Interviewer: The target is a metallo-beta-lactamase domain-containing protein from Porphyromonas.
Target sequence: MDSTYIHRPSFAAHRLIIGETSFSYPLLWLDTTSGCWELSSFSHESEAVVFLSGSLLLCPADLSPHLPADTQSVTLSEMQSRLHLLQTVPVHLYHFPTVSSLAHLLR
Starting binder sequence: SPELEEVRRKAKEPDFKEYVREELKKIRERYPSAAAELYARQAEEALDNNDTGIARLILQILIVRYPQAQ

Predicted complex (target, then binder):
Amino acid sequence: MDSTYIHRPSFAAHRLIIGETSFSYPLLWLDTTSGCWELSSFSHESEAVVFLSGSLLLCPADLSPHLPADTQSVTLSEMQSRLHLLQTVPVHLYHFPTVSSLAHLLR
Amino acid sequence: SPELEEVRRKAKEPDFKEYVREELKKIRERYPSAAAELYARQAEEALDNNDTGIARLILQILIVRYPQAQ
Repeated sequence: MDSTYIHRPSFAAHRLIIGETSFSYPLLWLDTTSGCWELSSFSHESEAVVFLSGSLLLCPADLSPHLPADTQSVTLSEMQSRLHLLQTVPVHLYHFPTVSSLAHLLR
Repeated sequence: SPELEEVRRKAKEPDFKEYVREELKKIRERYPSAAAELYARQAEEALDNNDTGIARLILQILIVRYPQAQ
């Protein structure tokens, strides 16, 4: 019985950026069992979702976050493929409220 | 890091895929380890999928973890 379920923290934003590609209105969460980030489309807020205005950047933990000047928009399934390519790479999730902001570490 | 900035600059050039393959070859030869091999294979898979941004990120991880001392 999981009626006391503690929702895994979910993050929504205007964009998710990985590399030089972006996906609009992501819903992103970390599966703590597998350690993999999961991605879907965000449609509306709920009790388990924190909407953060601006961009989310998923960046390898070894590297400093860098918000690219331009990105190419990709589909949900294309961005999910990029998550798969990174599944064994330790990553951090950052939030950039604006393009000139310092990165805010989320995870 | 000037090395990581150079990789970002190279990522905008038309010969970036060849550059990545050469850098991966150097790292594999100098640091023959299971971990370096796994990352190098992931970078090559990214290149095969035309995910040059992912390939760049993985190459930068390898440069940080396996410095070339040059």
Structures and outcomes here are both computed: a mutant counts as better or worse by its predicted interface, not by a measured affinity, and whether any of these designs really binds is unknown. The starting design is the first reference. What does R56L+L57F+R65N do to it, all on the binder's helix 4?

Designer: It is predicted to bind much worse, so the reference stays as it is. In the reference, binder Arg56 forms a salt bridge with target Glu20, Leu57 rests against Pro60, and Arg65 pairs with Asp62. The mutant has no reliably placed complex, so its new contacts can't be read. A likely reason is that two positive charges facing acidic target residues are gone, though the Phe arrives with them and can't be judged alone.

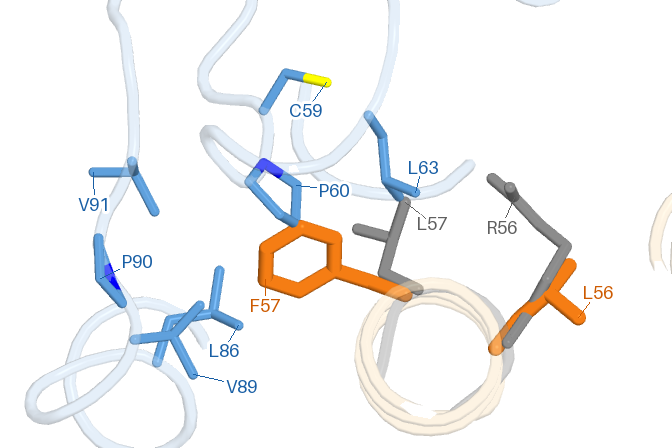
L57F+R56L laid onto the earlier design's pose, with old side chains gray, new ones orange, and target Cys59, Pro60, Leu63, Leu86, Val89, Pro90 and Val91 blue. Dashes in these pictures mark polar contacts in a single prediction; the text follows the consensus of the predictions, so the two can differ.

Interviewer: Next is L38R+I58L+I61V, with position 38 on helix 3 and the other two on helix 4.

Designer: The calculation favors this one, and all three edits carry forward into a new reference. Leu38 had no lasting target contact, and neither does Arg38. Leu58 now reaches target Val89, which Ile58 did not. Val61 keeps Pro60 and Asp62 and adds Leu63 and Val89. Elsewhere, Gln42 trades a hydrogen bond to Thr88 for simple packing. The gain probably comes from better nonpolar contact around Val89, but the edits were not separated.

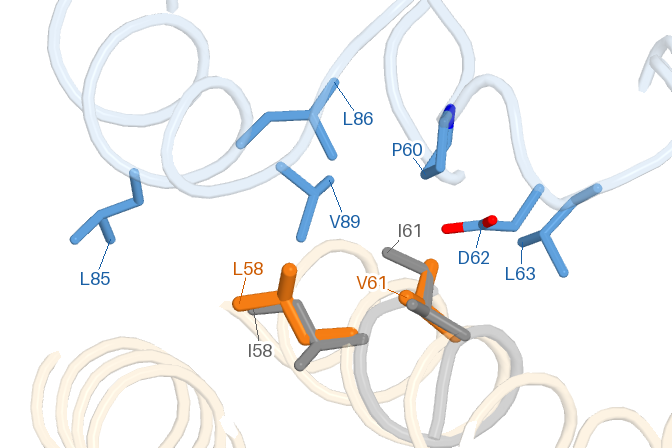
I61V+I58L beside target Pro60, Asp62, Leu63, Leu85, Leu86 and Val89.

Interviewer: On that reference, what about E45W on helix 3, plus R56Q and V64E on helix 4?

Designer: The predicted effect is strongly negative, and the mutant is dropped. Trp45 covers Leu85, as Glu45 did, and also Thr88. Glu64 leans on target Leu63 and hydrogen-bonds to target Ser64, where Val64 only grazed Asp62 and Leu63. Gln56, however, merely brushes Glu20. The lost salt bridge may outweigh the added contacts, since Gln is polar but carries no charge.

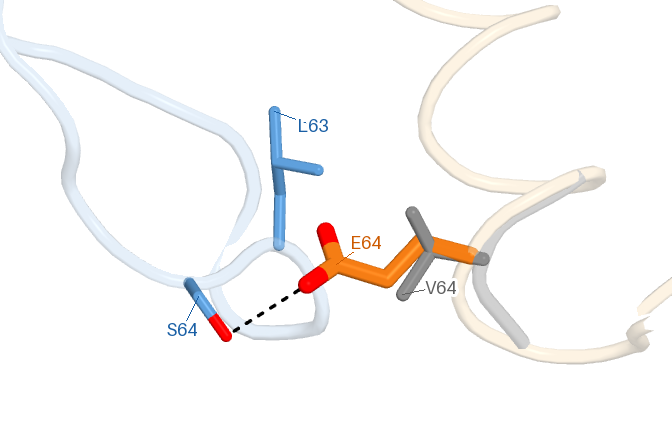
V64E, with the old binder laid onto the new pose, beside target Leu63 and Ser64.

Interviewer: And R8H+Q42A+A46N? That is one edit on helix 1 and two on helix 3.

Designer: It is expected to hurt badly, so the reference holds. Arg8 was only grazing target His66, and His8 grazes Glu20 instead. Gln42 had packed against Thr88, while the shorter Ala42 hardly reaches it. Position 46 brushes Leu85 with either side chain. Glu45, though unedited, loses its contact with Leu85. The small Ala probably leaves a gap near Thr88, but that is only one part of a three-edit mutant.

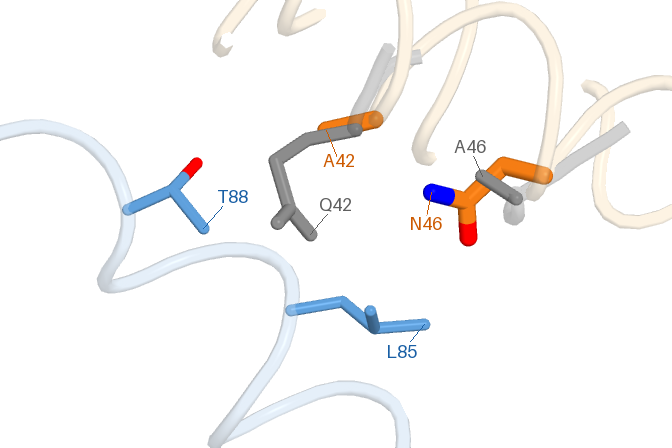
Q42A+A46N beside target Leu85 and Thr88.

Interviewer: Now three edits on helix 4: I54V+R56M+L58Y.

Designer: Much worse, according to the prediction, and none of it is kept. Yet Tyr58 looks busy: it hydrogen-bonds to Thr88 and to the backbone of Leu85, and still rests on Val89. Val54 stays on Arg82 but swaps Leu86 for Leu85. Met56 only skims Glu20, where Arg56 had a salt bridge. A plausible reading is that an uncharged Met cannot replace that charge pairing, and that the new hydrogen bonds don't make up for it.

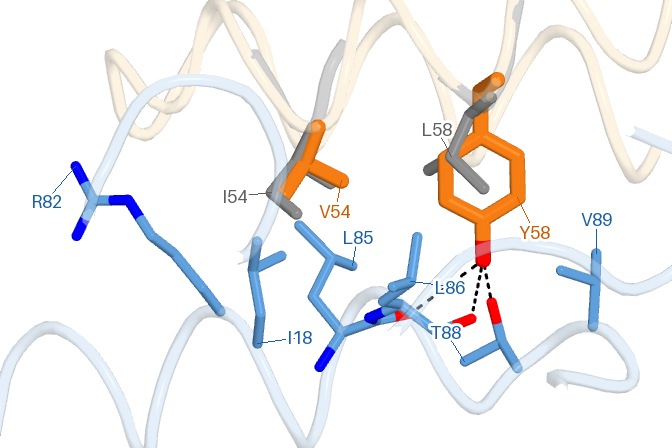
L58Y+I54V beside target Ile18, Arg82, Leu85, Leu86, Thr88 and Val89.

Interviewer: What happens with R38F+Q42E on helix 3 and D51S in the loop before helix 4?

Designer: The calculation strongly disfavors it, and the reference is unchanged. Before the edits, Arg38 had no lasting contact, Gln42 packed against Thr88, and Asp51 formed a salt bridge with Arg82. Afterwards the model finds no dependable placement for the binder. The contacts therefore can't say which of the three edits is responsible.

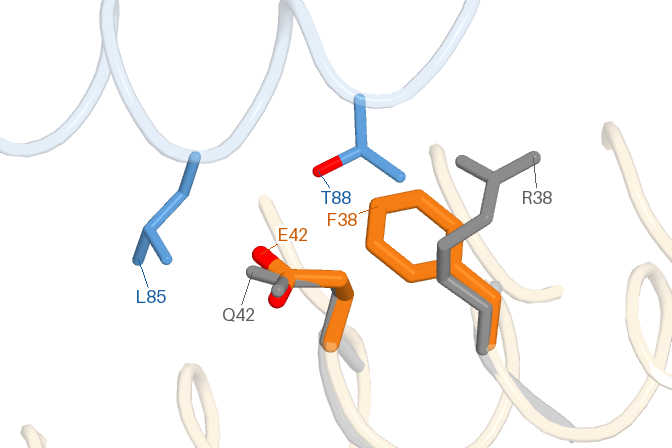
R38F+Q42E laid onto the earlier design's pose, beside target Leu85 and Thr88.

Interviewer: Consider Y39L on helix 3 together with R56N and R65Q on helix 4.

Designer: This mutant is predicted to bind far worse and is set aside. Leu39 keeps Val89 but gives up Thr88. Asn56 has no lasting contact at all, and Gln65 keeps only a hydrogen bond to Asp62 in place of a salt bridge and packing. Nearby, Glu45 lets go of Leu85, and Val61 loses Asp62 and Val89. Losing both positive charges likely weakens the hold on acidic Glu20 and Asp62.

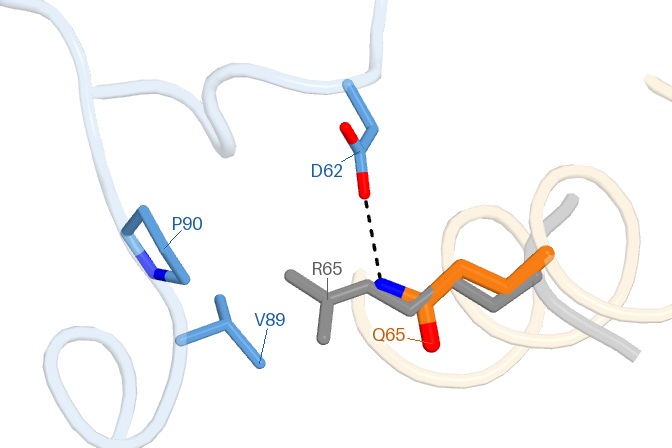
R65Q beside target Asp62, Val89 and Pro90.

Interviewer: How does L57T+V64N+R65D fare, again all on helix 4?

Designer: It is expected to hurt a great deal, and the reference stands. Leu57 had been packing on Pro60 and Leu86, Val64 was just touching Asp62 and Leu63, and Arg65 was paired with Asp62. No trustworthy pose comes back for the mutant. Asp65 would put a negative charge where the reference has a positive one facing Asp62, so repulsion is a reasonable suspect, though not the only one.

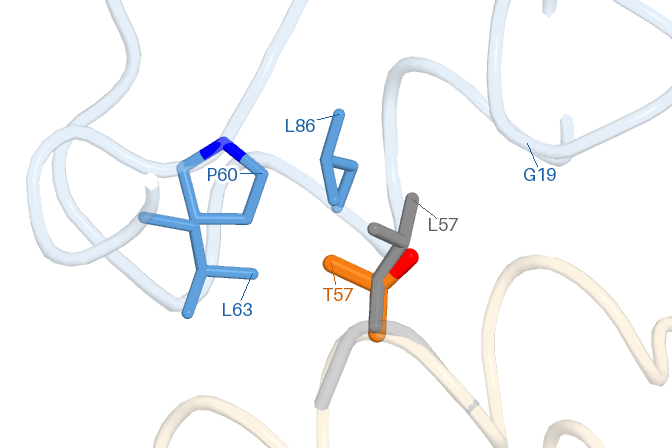
L57T laid onto the earlier design's pose, beside target Gly19, Pro60, Leu63 and Leu86.

Interviewer: Y39F+Q42F on helix 3, with L57D on helix 4?

Designer: The predicted effect is negative, though less severe than in the mutants just discussed, and the reference remains. Phe39 holds Val89 but drops Thr88. Phe42 gains Leu85 while keeping Thr88. Asp57 still touches Pro60 but no longer Leu86, and Arg65 stops packing on Asp62. A charged Asp is probably a poor match for the nonpolar Pro60 and Leu86, even with extra aromatic surface at position 42.

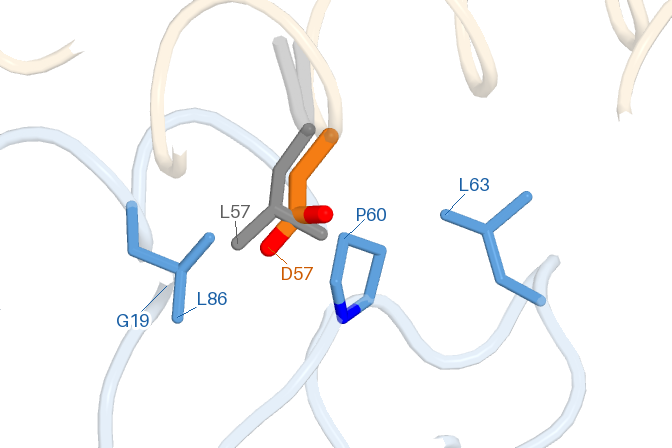
L57D beside target Gly19, Pro60, Leu63 and Leu86.

Interviewer: Then E45I on helix 3, D51Q in the loop and L58V on helix 4.

Designer: The calculation sees practically no difference, so the reference is kept. Ile45 only grazes Leu85, where Glu45 had packed. Val58 loses the contact with Val89. Gln51 gives up the salt bridge with Arg82 but still lies against it and picks up a hydrogen bond to Ser81. That new bond may offset some of what is lost.

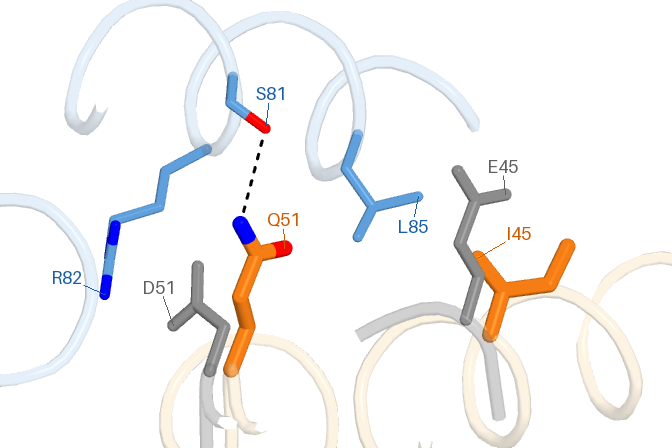
D51Q+E45I beside target Ser81, Arg82 and Leu85.

Interviewer: What about Y39E on helix 3 with R56L and Q60K on helix 4?

Designer: Far worse, by prediction, and nothing is carried forward. The reference has Tyr39 on Thr88 and Val89, Arg56 paired with Glu20, and Gln60 against Leu63. The mutant yields no confident placement. Dropping the charge that faces Glu20 is a likely contributor, but the Glu and the Lys came in at the same time.

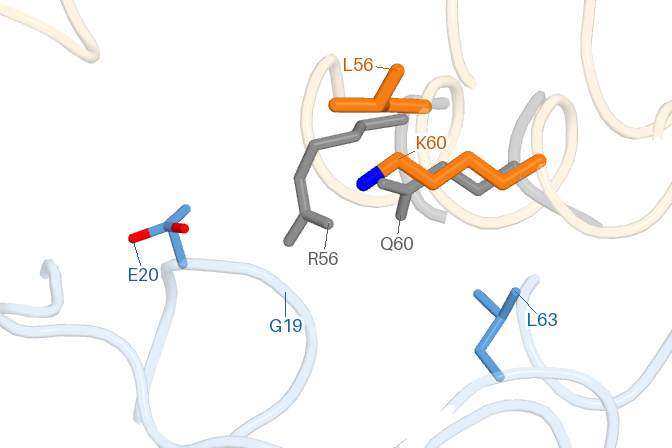
Q60K+R56L beside target Gly19, Glu20 and Leu63.

Interviewer: Q42K+E45M+Q60T leaves Arg56 alone. What does it do?

Designer: It is predicted to bind much worse all the same, and the reference doesn't change. Lys42 hydrogen-bonds to the backbone of Leu85 and Gln87 and sits on Val89, but leaves Thr88. Met45 still packs against Leu85, and Thr60 against Leu63. Leu57 moves from Leu86 to Gly19, while Val61 loses Val89. These modest shifts don't really explain so large a drop.

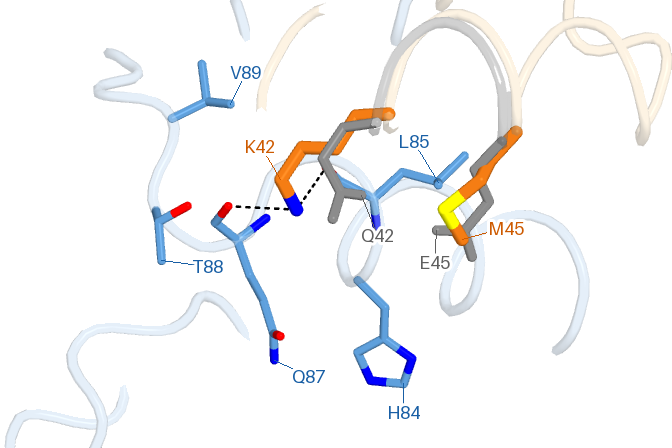
Q42K+E45M beside target His84, Leu85, Gln87, Thr88 and Val89.

Interviewer: Next come D51L in the loop and G53Q+I54M at the start of helix 4.

Designer: No real change is predicted, so the reference stays. Leu51 loses the salt bridge and only skims Arg82 and Leu85. Gln53 packs on Glu20, which Gly53 barely met. Met54 covers Ile18, Arg82, Leu85 and Leu86, a wider patch than Ile54 had, while Leu57 lets go of Leu86. The longer Met side chain may compensate for what position 51 gives up.

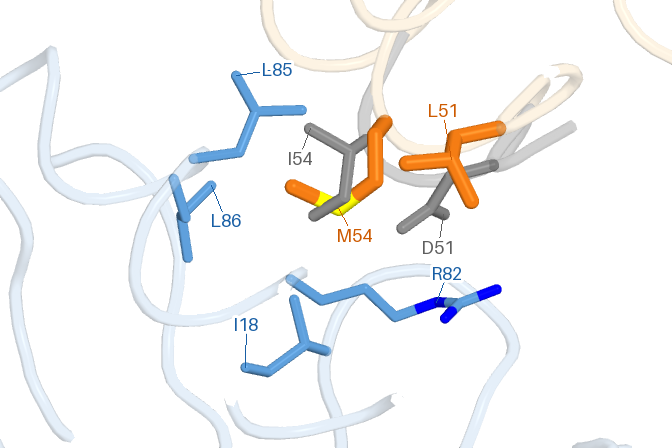
I54M+D51L beside target Ile18, Arg82, Leu85 and Leu86.

Interviewer: E45I returns, now with N50G and D51A in the loop.

Designer: This mutant is favored by the calculation and becomes the new reference, with all three edits kept. The contacts don't show why. Ile45 only grazes Leu85, Gly50 just touches Arg82 where Asn50 had no lasting contact, and Ala51 packs on Arg82 without the salt bridge. What it does suggest is that the Asp51 pairing can be spared.

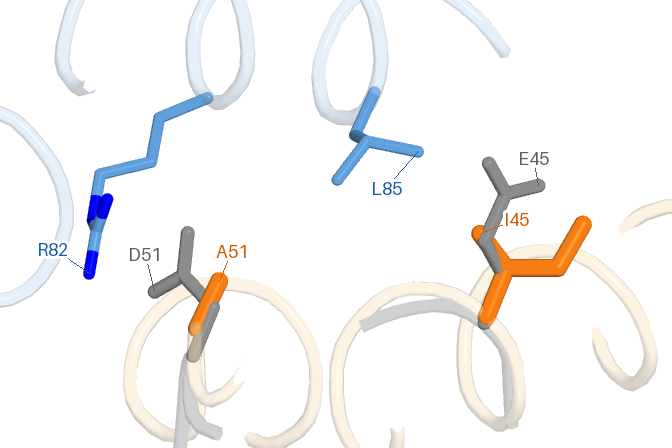
D51A+E45I beside target Arg82 and Leu85.

Interviewer: From there, L4D+R8N on helix 1 and L57H on helix 4?

Designer: It is expected to hurt severely, and the reference survives. Asp4 loses Leu4's light touch on Leu63, and Asn8 loses Arg8's packing on His66. His57 stays on Pro60 and adds Leu63, but gives up Leu86. A more polar His is probably less at home than Leu on this nonpolar patch, though the helix 1 losses may matter too.

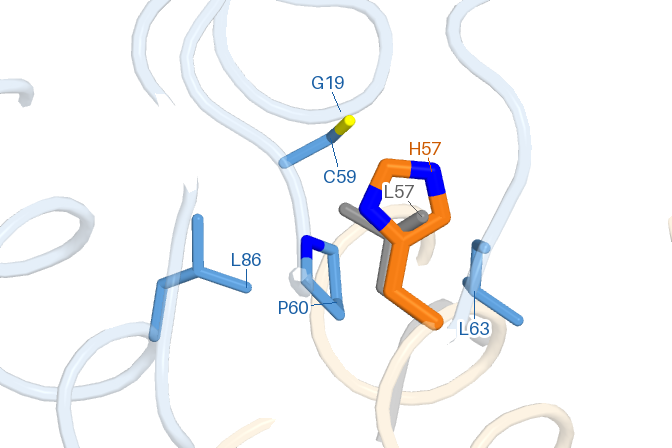
L57H beside target Gly19, Cys59, Pro60, Leu63 and Leu86.

Interviewer: And Y39I on helix 3 with Q60M and V64K on helix 4?

Designer: The predicted effect is positive, and the three edits join the reference. Lys64 packs on Asp62 and hydrogen-bonds to its backbone, where Val64 only grazed it. Met60 stays on Leu63, and Ile39 keeps Val89 but not Thr88. Arg38, from an earlier edit, now hydrogen-bonds to Thr88 and its backbone, and Gln42 to the backbone of Leu85. A positive Lys beside a negative Asp is a sensible partial explanation.

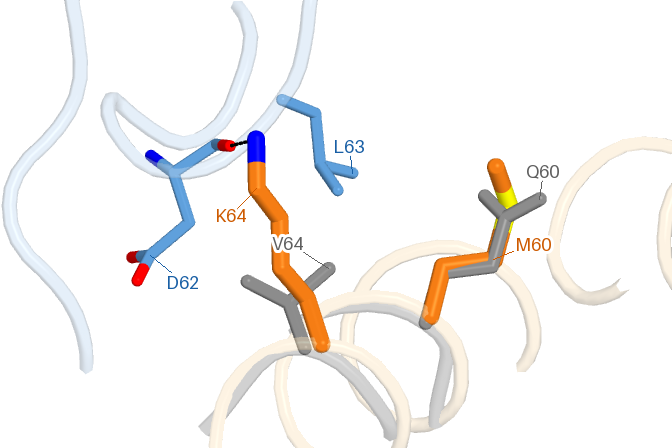
V64K+Q60M beside target Asp62 and Leu63.

Interviewer: Which design is the overall best?

Designer: That last mutant. It is predicted to bind far better than the starting design, with a confidently modelled interface, and it carries L38R, Y39I, E45I, N50G, D51A, I58L, Q60M, I61V and V64K.
Final binder sequence: SPELEEVRRKAKEPDFKEYVREELKKIRERYPSAAAERIARQAEIALDNGATGIARLLLMVLIKRYPQAQ

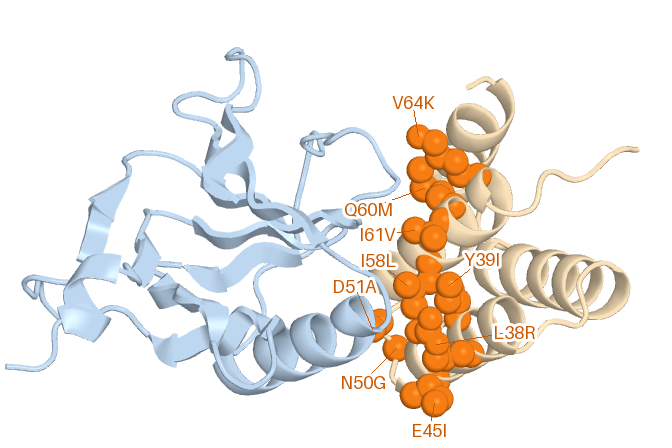
The whole final complex, target pale blue and binder pale orange, with the side chains that differ from the start as orange spheres.

Interviewer: So what does this target want from a binder?

Designer: The predictions favor positive charge facing the target's acidic residues. Arg56 opposite Glu20 is the most consistent case: Leu, Gln, Met and Asn all appear there only in much worse mutants, though always with other edits. Arg65 opposite Asp62 follows the same pattern with Asn, Gln and Asp. At position 64, Lys comes with a gain, Glu and Asn with losses.

Between those charges, helix 4 needs nonpolar side chains. Leu57 suits Pro60 and Leu86, and Phe, Thr, Asp and His all coincide with losses. Leu58 and Val61 serve Val89 and Pro60, Ile54 covers Arg82, Leu85 and Leu86, and Met60 suits Leu63 in the best design, whereas Lys and Thr there came with losses.

On helix 3, keep Gln42 near Leu85 and Thr88, since Ala, Glu, Phe and Lys all accompany worse predictions. Position 39 accepts Ile against Val89, but Leu, Phe and Glu fared badly in their combinations. Arg8 on helix 1 is also worth keeping, on thinner evidence.

Position 51 is freer: Ala sits in a better mutant, Gln and Leu in neutral ones, and only Ser in a poor one. Above all, avoid removing the charges opposite Glu20 and Asp62, or putting polar groups at position 57. And don't count contacts alone, because several mutants gain hydrogen bonds and are still predicted to bind worse. Most of these edits were tried together, so each lesson is a lead to test singly.